Reworking an antibody Fv against a bacterial tautomerase-like protein

The target is a bacterial 4-oxalocrotonate tautomerase-like domain-containing protein, possibly just one domain of it: MPHVIVKAWPGQTEDQKNRLAEAIARNVMEIFETRDASVSVAIEEVAPERWKEEVYVPDIAQADPGTVYKAPGYEM

The starting Fv, with heavy and light variable domains: VH: QVQLVQSGAEVKKPGSSVKVSCKASGGTFKDYVISWVRQAPGQGLEWMGGIIPIFGTANYAQKFQGRVTITADESTSTAYMELSSLRSEDTAVYYCARGHVDKAPDEKAVWGKGTTVTVSS VL: QSVLTQPPSVSAAPGQKVTISCSGSSSNIGRNYVSWYQQLPGTAPKLLIYDNSKRPSGIPDRFSGSKSGTSATLGITGLQTGDEADYYCGTDDSSSGAKAVFGGGTKLTVL

Modelled complex:
Amino acid sequence: MPHVIVKAWPGQTEDQKNRLAEAIARNVMEIFETRDASVSVAIEEVAPERWKEEVYVPDIAQADPGTVYKAPGYEM
Amino acid sequence: QVQLVQSGAEVKKPGSSVKVSCKASGGTFKDYVISWVRQAPGQGLEWMGGIIPIFGTANYAQKFQGRVTITADESTSTAYMELSSLRSEDTAVYYCARGHVDKAPDEKAVWGKGTTVTVSS
Amino acid sequence: QSVLTQPPSVSAAPGQKVTISCSGSSSNIGRNYVSWYQQLPGTAPKLLIYDNSKRPSGIPDRFSGSKSGTSATLGITGLQTGDEADYYCGTDDSSSGAKAVFGGGTKLTVL
Repeated sequence: MPHVIVKAWPGQTEDQKNRLAEAIARNVMEIFETRDASVSVAIEEVAPERWKEEVYVPDIAQADPGTVYKAPGYEM
Repeated sequence: QVQLVQSGAEVKKPGSSVKVSCKASGGTFKDYVISWVRQAPGQGLEWMGGIIPIFGTANYAQKFQGRVTITADESTSTAYMELSSLRSEDTAVYYCARGHVDKAPDEKAVWGKGTTVTVSS
Repeated sequence: QSVLTQPPSVSAAPGQKVTISCSGSSSNIGRNYVSWYQQLPGTAPKLLIYDNSKRPSGIPDRFSGSKSGTSATLGITGLQTGDEADYYCGTDDSSSGAKAVFGGGTKLTVL
């Protein structure tokens, strides 16, 4: 049962979030060969001043080995 | 190889109830979708409802809401469909089918052979 | 009333080709995988196509399936008299993980 969490800076419209959620759900369904109903997508906005502490450190810099399949081009 | 073994044919009077069983032979139900589909003589396939035993939840087609109850016994790998307040138009063959909860349907989707229920006075 | 729309019947001569359409909506065919079932007289439905276009082991390649938008198509080439059957499309409805919807069925006659 895939669940996807997108964390991003604020500034996206509701239409952009809806279109992204649909596109992600479609890709997960097709690549993982799951039912549409099995996939959920959440989009969480995190302010730039909280990004390092809430996202970069826990989810990227200190992620378990082998869990980051695509790394960012920046460092904090 | 999983087979779905359904209970035998039934003849019922209007106003009564019928309970059809569907047992998985050589497999399990708990992490699958178990659906019930009926077919009246000369008619198409009609989805009645389904259950996901590991979630403990059943869903019903609106047409049957209030008359159908679908349950599962994980210890015996058996699903049940009970239809109450029977009418002559409930005369049909009742099929159970097993599919994946999470994965897309594949070639291992399995149907039972059907249970004939005849409602007559 | 079936949720998915199929022609009630189609016919063609032995050796010919036929297609059977299945029309649905964005909540069913548009978002979900389509299956096709063959039902020979007096028997339970048999899976013919799954995952829009894939054939189970033992189904010959003269049976084909496709999906575009909210519609699906079953193709049968090299028709044989043994292909006379009812054909149903089916798919999930995205409003429920336990919900299946079917077409009304298409009777294929081989003349």

The site takes in the target's helical residues E22, M29, E30, F32, D36, A37 and S38, plus M1, E33, T34 and R35 in loops. Antibody residues are labelled heavy or light and numbered sequentially along each chain; unlabelled residues are the target's. All structures and outcomes here are computed, and none has been checked by experiment.

Round one is light N32→R in CDR-L1, where the asparagine only grazes D36. The variant looks like a worse binder than the starting design in the prediction. It cannot be placed reliably on the target, so the reason is a guess: arginine could pair with D36, but may be too long for this spot.

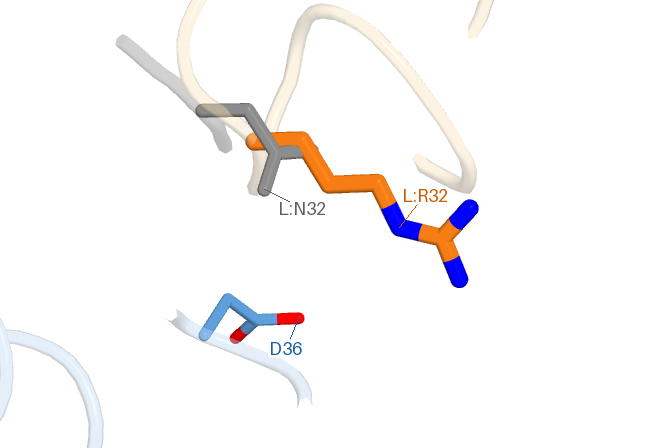
Light N32→R beside D36, with the old side chain gray, the new one orange and target residues blue. These views use one predicted model apiece and draw its polar contacts as dashes; some don't hold up in repeat predictions, and the text doesn't count them.

Round two is heavy V101→E/K103→Q in CDR-H3. Heavy V101 hydrogen-bonds through its backbone to R35 and S38, while heavy K103 bonds to R35 through its backbone and to the F32 carbonyl through its side chain. Predicted binding worsens. The pose is uncertain and neither change can be singled out, though together they make the loop more negative against an acid-rich site.

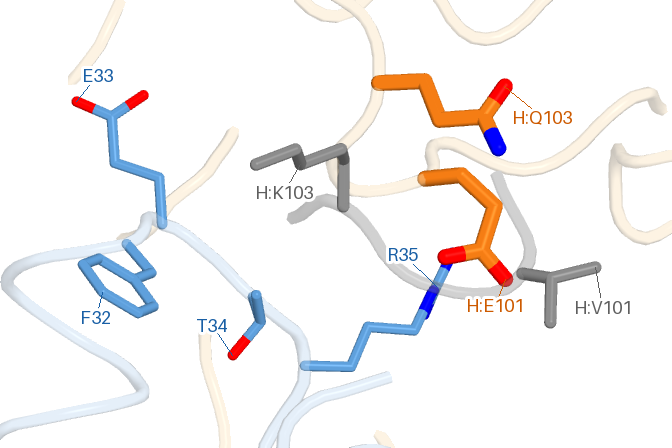
Heavy V101→E/K103→Q laid onto the earlier design's pose, with target residues F32 to R35.

Round three tries heavy A104→P, at a CDR-H3 alanine that shares a backbone-to-backbone hydrogen bond with E33. The computed verdict is unchanged binding, so the starting design stays. Proline has no amide hydrogen to donate, and the E33 bond goes, as does the one from heavy V101 to S38. The ring rests against T34, which may compensate.

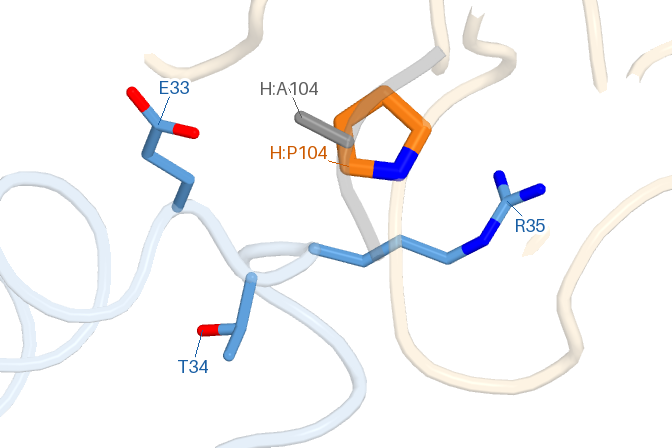
Heavy A104→P with E33, T34 and R35.

Round four is light R31→F. This CDR-L1 arginine forms salt bridges with E22 and D36, although it also sits near the like-charged R26. In the model, the change appears to compromise binding. No dependable pose emerges, but a ring cannot replace those salt bridges, and they probably outweigh any repulsion from R26.

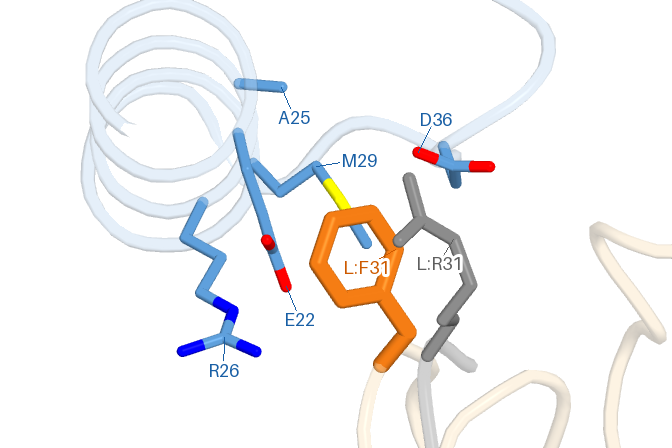
Light R31→F with E22, A25, R26, M29 and D36.

Round five is heavy D102→G in CDR-H3. The aspartate lies against M1, pairs backbones with R35, and hydrogen-bonds to S38 through both backbone and side chain. The variant is predicted to be a worse binder than the working design. Its placement is unclear; glycine removes the side chain and may also loosen the backbone that holds R35.

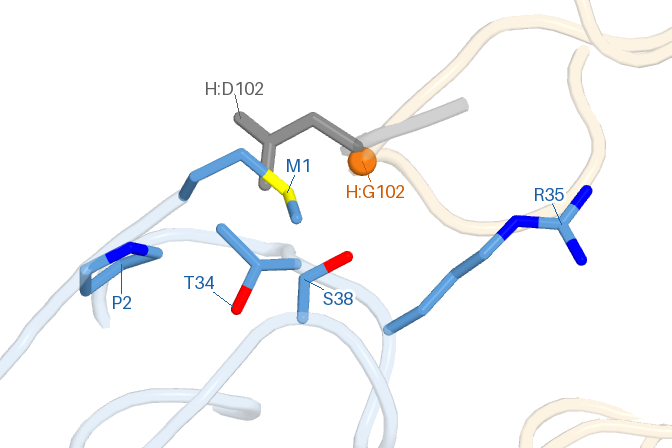
Heavy D102→G with M1, P2, T34, R35 and S38.

Round six tries heavy V101→P, at the valine whose backbone bonds to R35 and S38. Modelled binding holds, and the change is not kept. Proline only brushes M1, R35 and S38. Heavy D102 loses its packing with M1 and heavy A104 its bond to E33, while light Y33 gains contact with E33. The contacts don't explain why these losses cost so little.

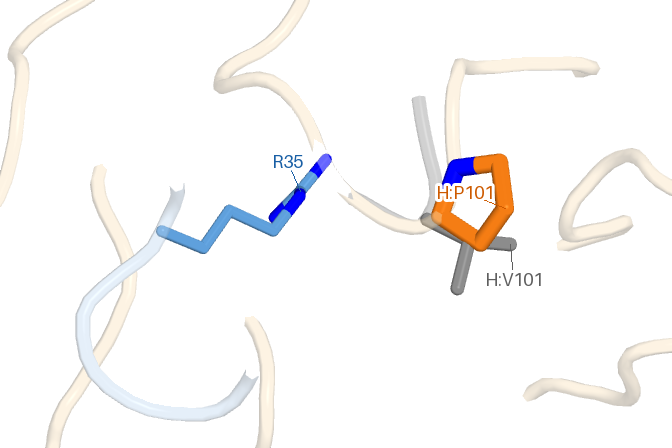
Heavy V101→P next to R35.

Round seven combines heavy A104→L/light S94→R. The alanine has its backbone bond to E33, and the serine, in CDR-L3, hydrogen-bonds to D36. The predicted verdict is reduced binding. The model settles on no clear arrangement. Both replacements are larger and either might crowd the interface, but the pair can't tell us which.

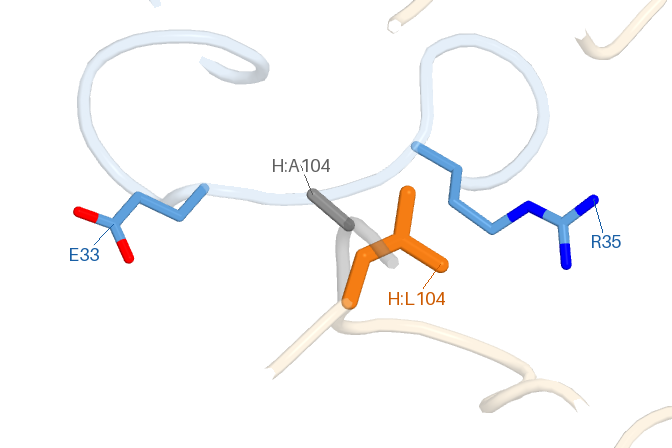
Heavy A104→L with E33 and R35.

Round eight is heavy F55→L/light R31→N. The phenylalanine, in CDR-H2, leans on M1, and the arginine bridges to E22 and D36. By the calculation, the pair appears to weaken binding. The pose is unreliable. Losing the arginine's charge could be enough, given round four, so this says little about heavy F55.

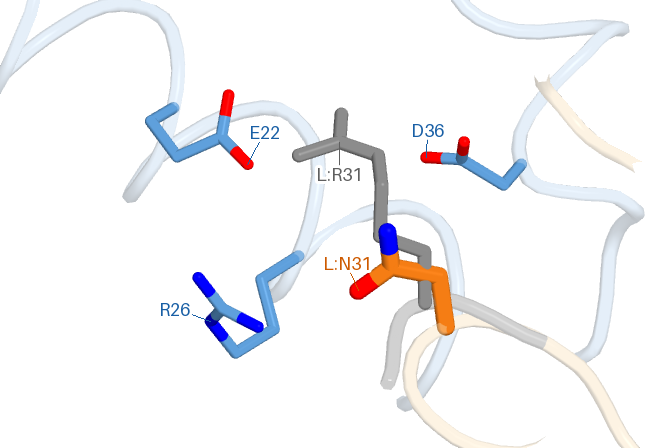
Light R31→N with E22, R26 and D36.

Round nine is light Y33→W in CDR-L1. The tyrosine sits against M29 and hydrogen-bonds to its backbone. The variant looks like a better binder in the prediction and becomes the working design. Tryptophan spreads across M29, E30 and E33 and hydrogen-bonds to the T34 backbone instead. The broader ring likely buries more surface while still offering a donor, enough to outweigh the loss of heavy V101's bond to S38.

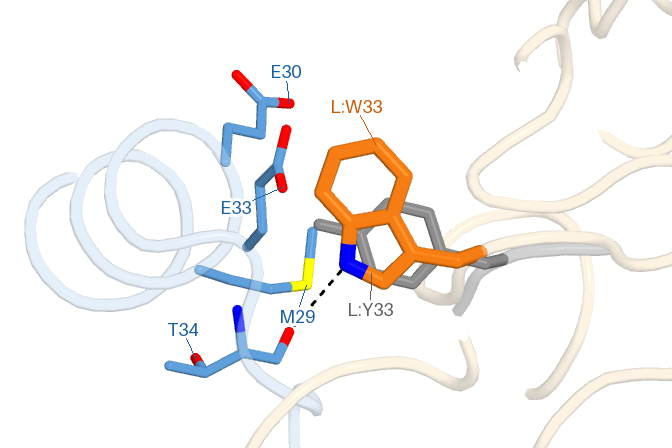
Light Y33→W with M29, E30, E33 and T34.

Round ten revisits heavy A104→P with the tryptophan in place and the alanine still backbone-bonded to E33. Computed binding stays about level, so the working design keeps alanine. Proline again trades the E33 bond for contact with T34, apparently an even exchange, and heavy P105 comes away from R35.

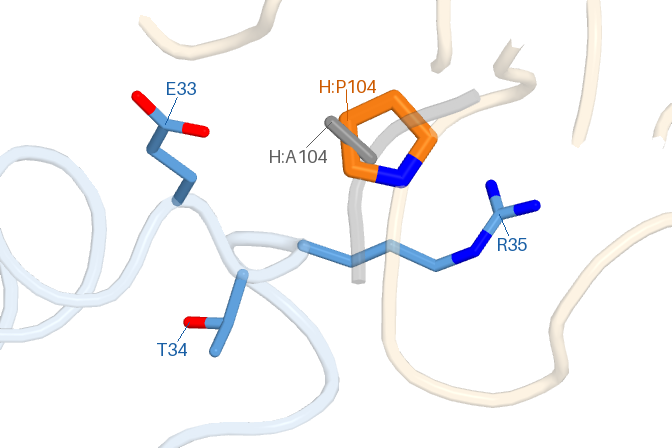
Heavy A104→P alongside E33, T34 and R35.

Round eleven is heavy K103→E. In the working design, this lysine's steady contact is its backbone bond to R35. The modelled verdict is reduced binding. There is no trustworthy pose to inspect. Glutamate could make the same backbone bond, so I suspect the charge reversal near E33, which would also fit round two.

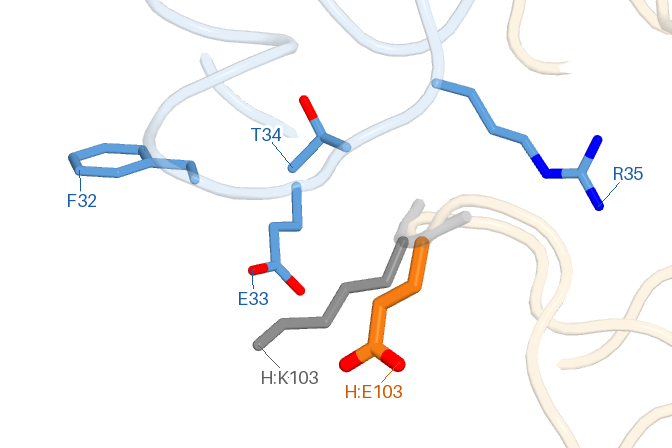
Heavy K103→E with F32, E33, T34 and R35.

Round twelve tries heavy V101→I, where the valine's backbone now bonds only to R35. The change appears neutral for predicted binding and is set aside. Isoleucine keeps that bond, though heavy P105 loses touch with R35. With proline also tolerated, the exact shape of a nonpolar side chain here seems to matter little.

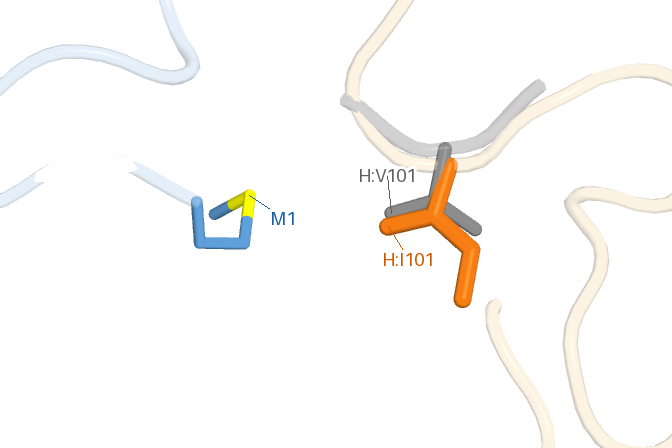
Heavy V101→I near M1.

Round thirteen is light R31→T. The arginine still bridges to E22 and D36 near R26, and now also nestles against D36. This variant is predicted to be a far worse binder than the working design. It finds no convincing position. Threonine lacks both the reach and the charge, though the contacts don't explain why it fares worse than phenylalanine did.

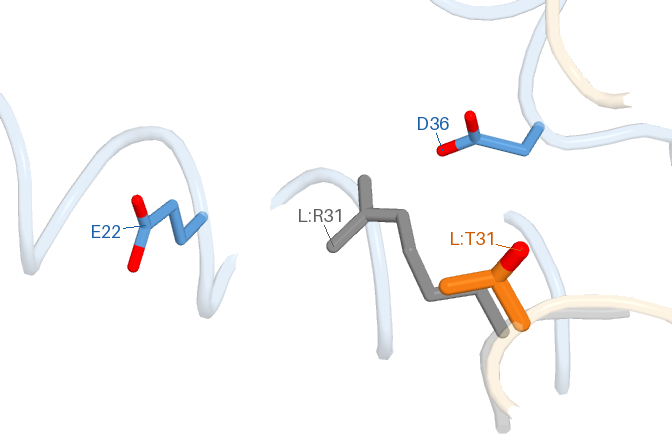
Light R31→T with E22 and D36.

Round fourteen is light K54→L in CDR-L2, where the lysine forms a salt bridge with E33. Binding is expected to worsen. The complex is poorly defined, but leucine presumably leaves that carboxylate without its positive partner.

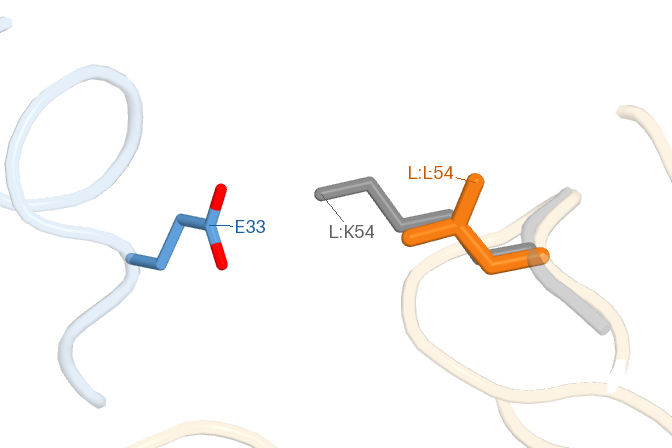
Light K54→L beside E33.

Round fifteen tries light K54→R at the same salt bridge. The computed verdict is unchanged binding, and lysine stays. Arginine keeps the bridge to E33, while heavy P105 slips off R35. Set beside the leucine, this suggests the charge matters more than which basic residue supplies it.

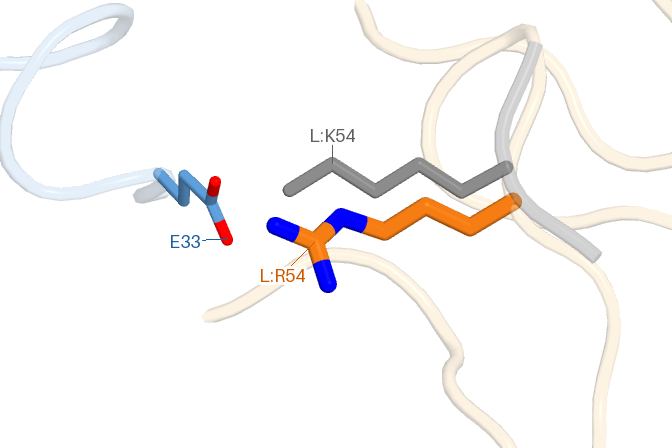
Light K54→R beside E33.

Round sixteen is light R31→S, again replacing the partner of E22 and D36. According to the model, it appears to compromise binding. The pose is once more uncertain. Aromatic and small polar replacements have all lost ground, which points to the feature they all lack, a long, positively charged side chain.

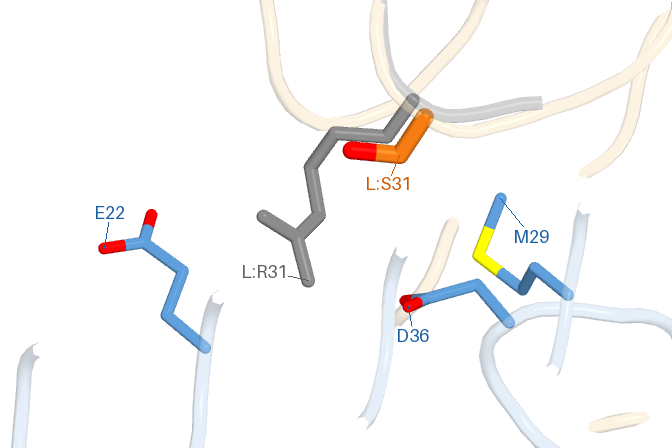
Light R31→S with E22, M29 and D36.

Round seventeen combines heavy A104→P/light D51→S. The alanine has its backbone bond to E33, and the aspartate, in CDR-L2, sits close to that same glutamate, acid against acid. The variant looks like a better binder in the prediction, and both changes enter the working design. Serine hydrogen-bonds to E33, proline rests on T34, and heavy P105 loses contact with R35. Proline alone was neutral on this background in round ten, so the gain probably comes from turning a repulsion into a hydrogen bond, although the serine is never tried by itself.

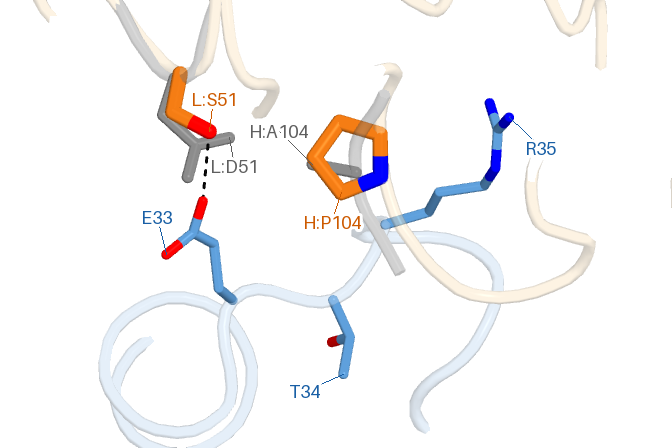
Heavy A104→P/light D51→S with E33, T34 and R35.

Round eighteen is light G97→L, at a CDR-L3 glycine with no consistent target contact. Predicted binding improves, and the change is kept. Leucine reaches M1, R35, A37 and S38, and neighbouring light A98 now lies against R35 too. The likely reason is that a nonpolar side chain fills space that glycine left empty.

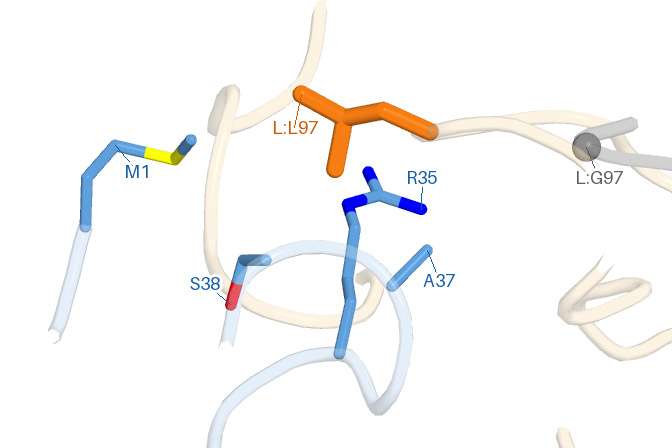
Light G97→L with M1, R35, A37 and S38, the old binder laid onto the new pose.

The best design overall carries heavy A104→P and light Y33→W/D51→S/G97→L. It is predicted to bind far better than the start, with moderate confidence in the modelled interface.

Its sequence is: VH: QVQLVQSGAEVKKPGSSVKVSCKASGGTFKDYVISWVRQAPGQGLEWMGGIIPIFGTANYAQKFQGRVTITADESTSTAYMELSSLRSEDTAVYYCARGHVDKPPDEKAVWGKGTTVTVSS VL: QSVLTQPPSVSAAPGQKVTISCSGSSSNIGRNWVSWYQQLPGTAPKLLIYSNSKRPSGIPDRFSGSKSGTSATLGITGLQTGDEADYYCGTDDSSSLAKAVFGGGTKLTVL

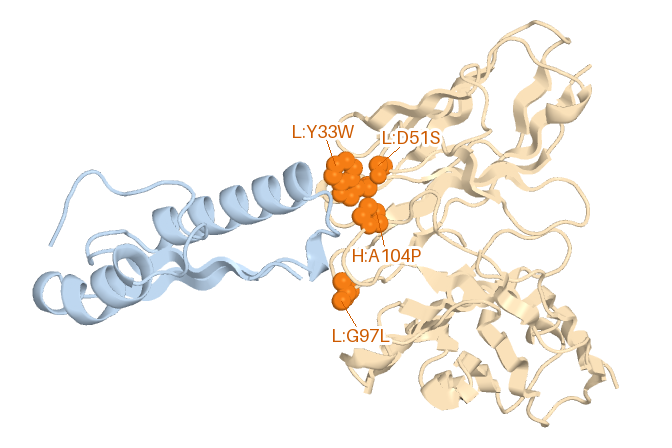
The final complex, with the target pale blue, the binder pale orange and the side chains that differ from the start as orange spheres.

For this target, the predictions favor meeting the acidic residues with positive charges or hydrogen-bond donors. That means arginine at light 31 for E22, lysine or arginine at light 54 for E33, and probably a neutral serine at light 51. Near D36 they favor keeping light N32, which bonds to its backbone in the final model; light S94 also bonds to D36 but is never changed alone. Bulk is favored in two places: tryptophan at light 33 across M29, E30 and E33, and leucine at light 97 against M1, R35, A37 and S38.

R35 is the hub, held by the backbone of heavy H100 through K103 and by a salt bridge from light D92, which goes untested. In that heavy loop the predictions favor keeping D102 and K103, while 101 tolerates isoleucine or proline and 104 takes alanine or proline. They argue against uncharged residues at light 31 or 54, acids near E33, glycine at heavy 102, and assuming that an extra arginine will help just because D36 is close.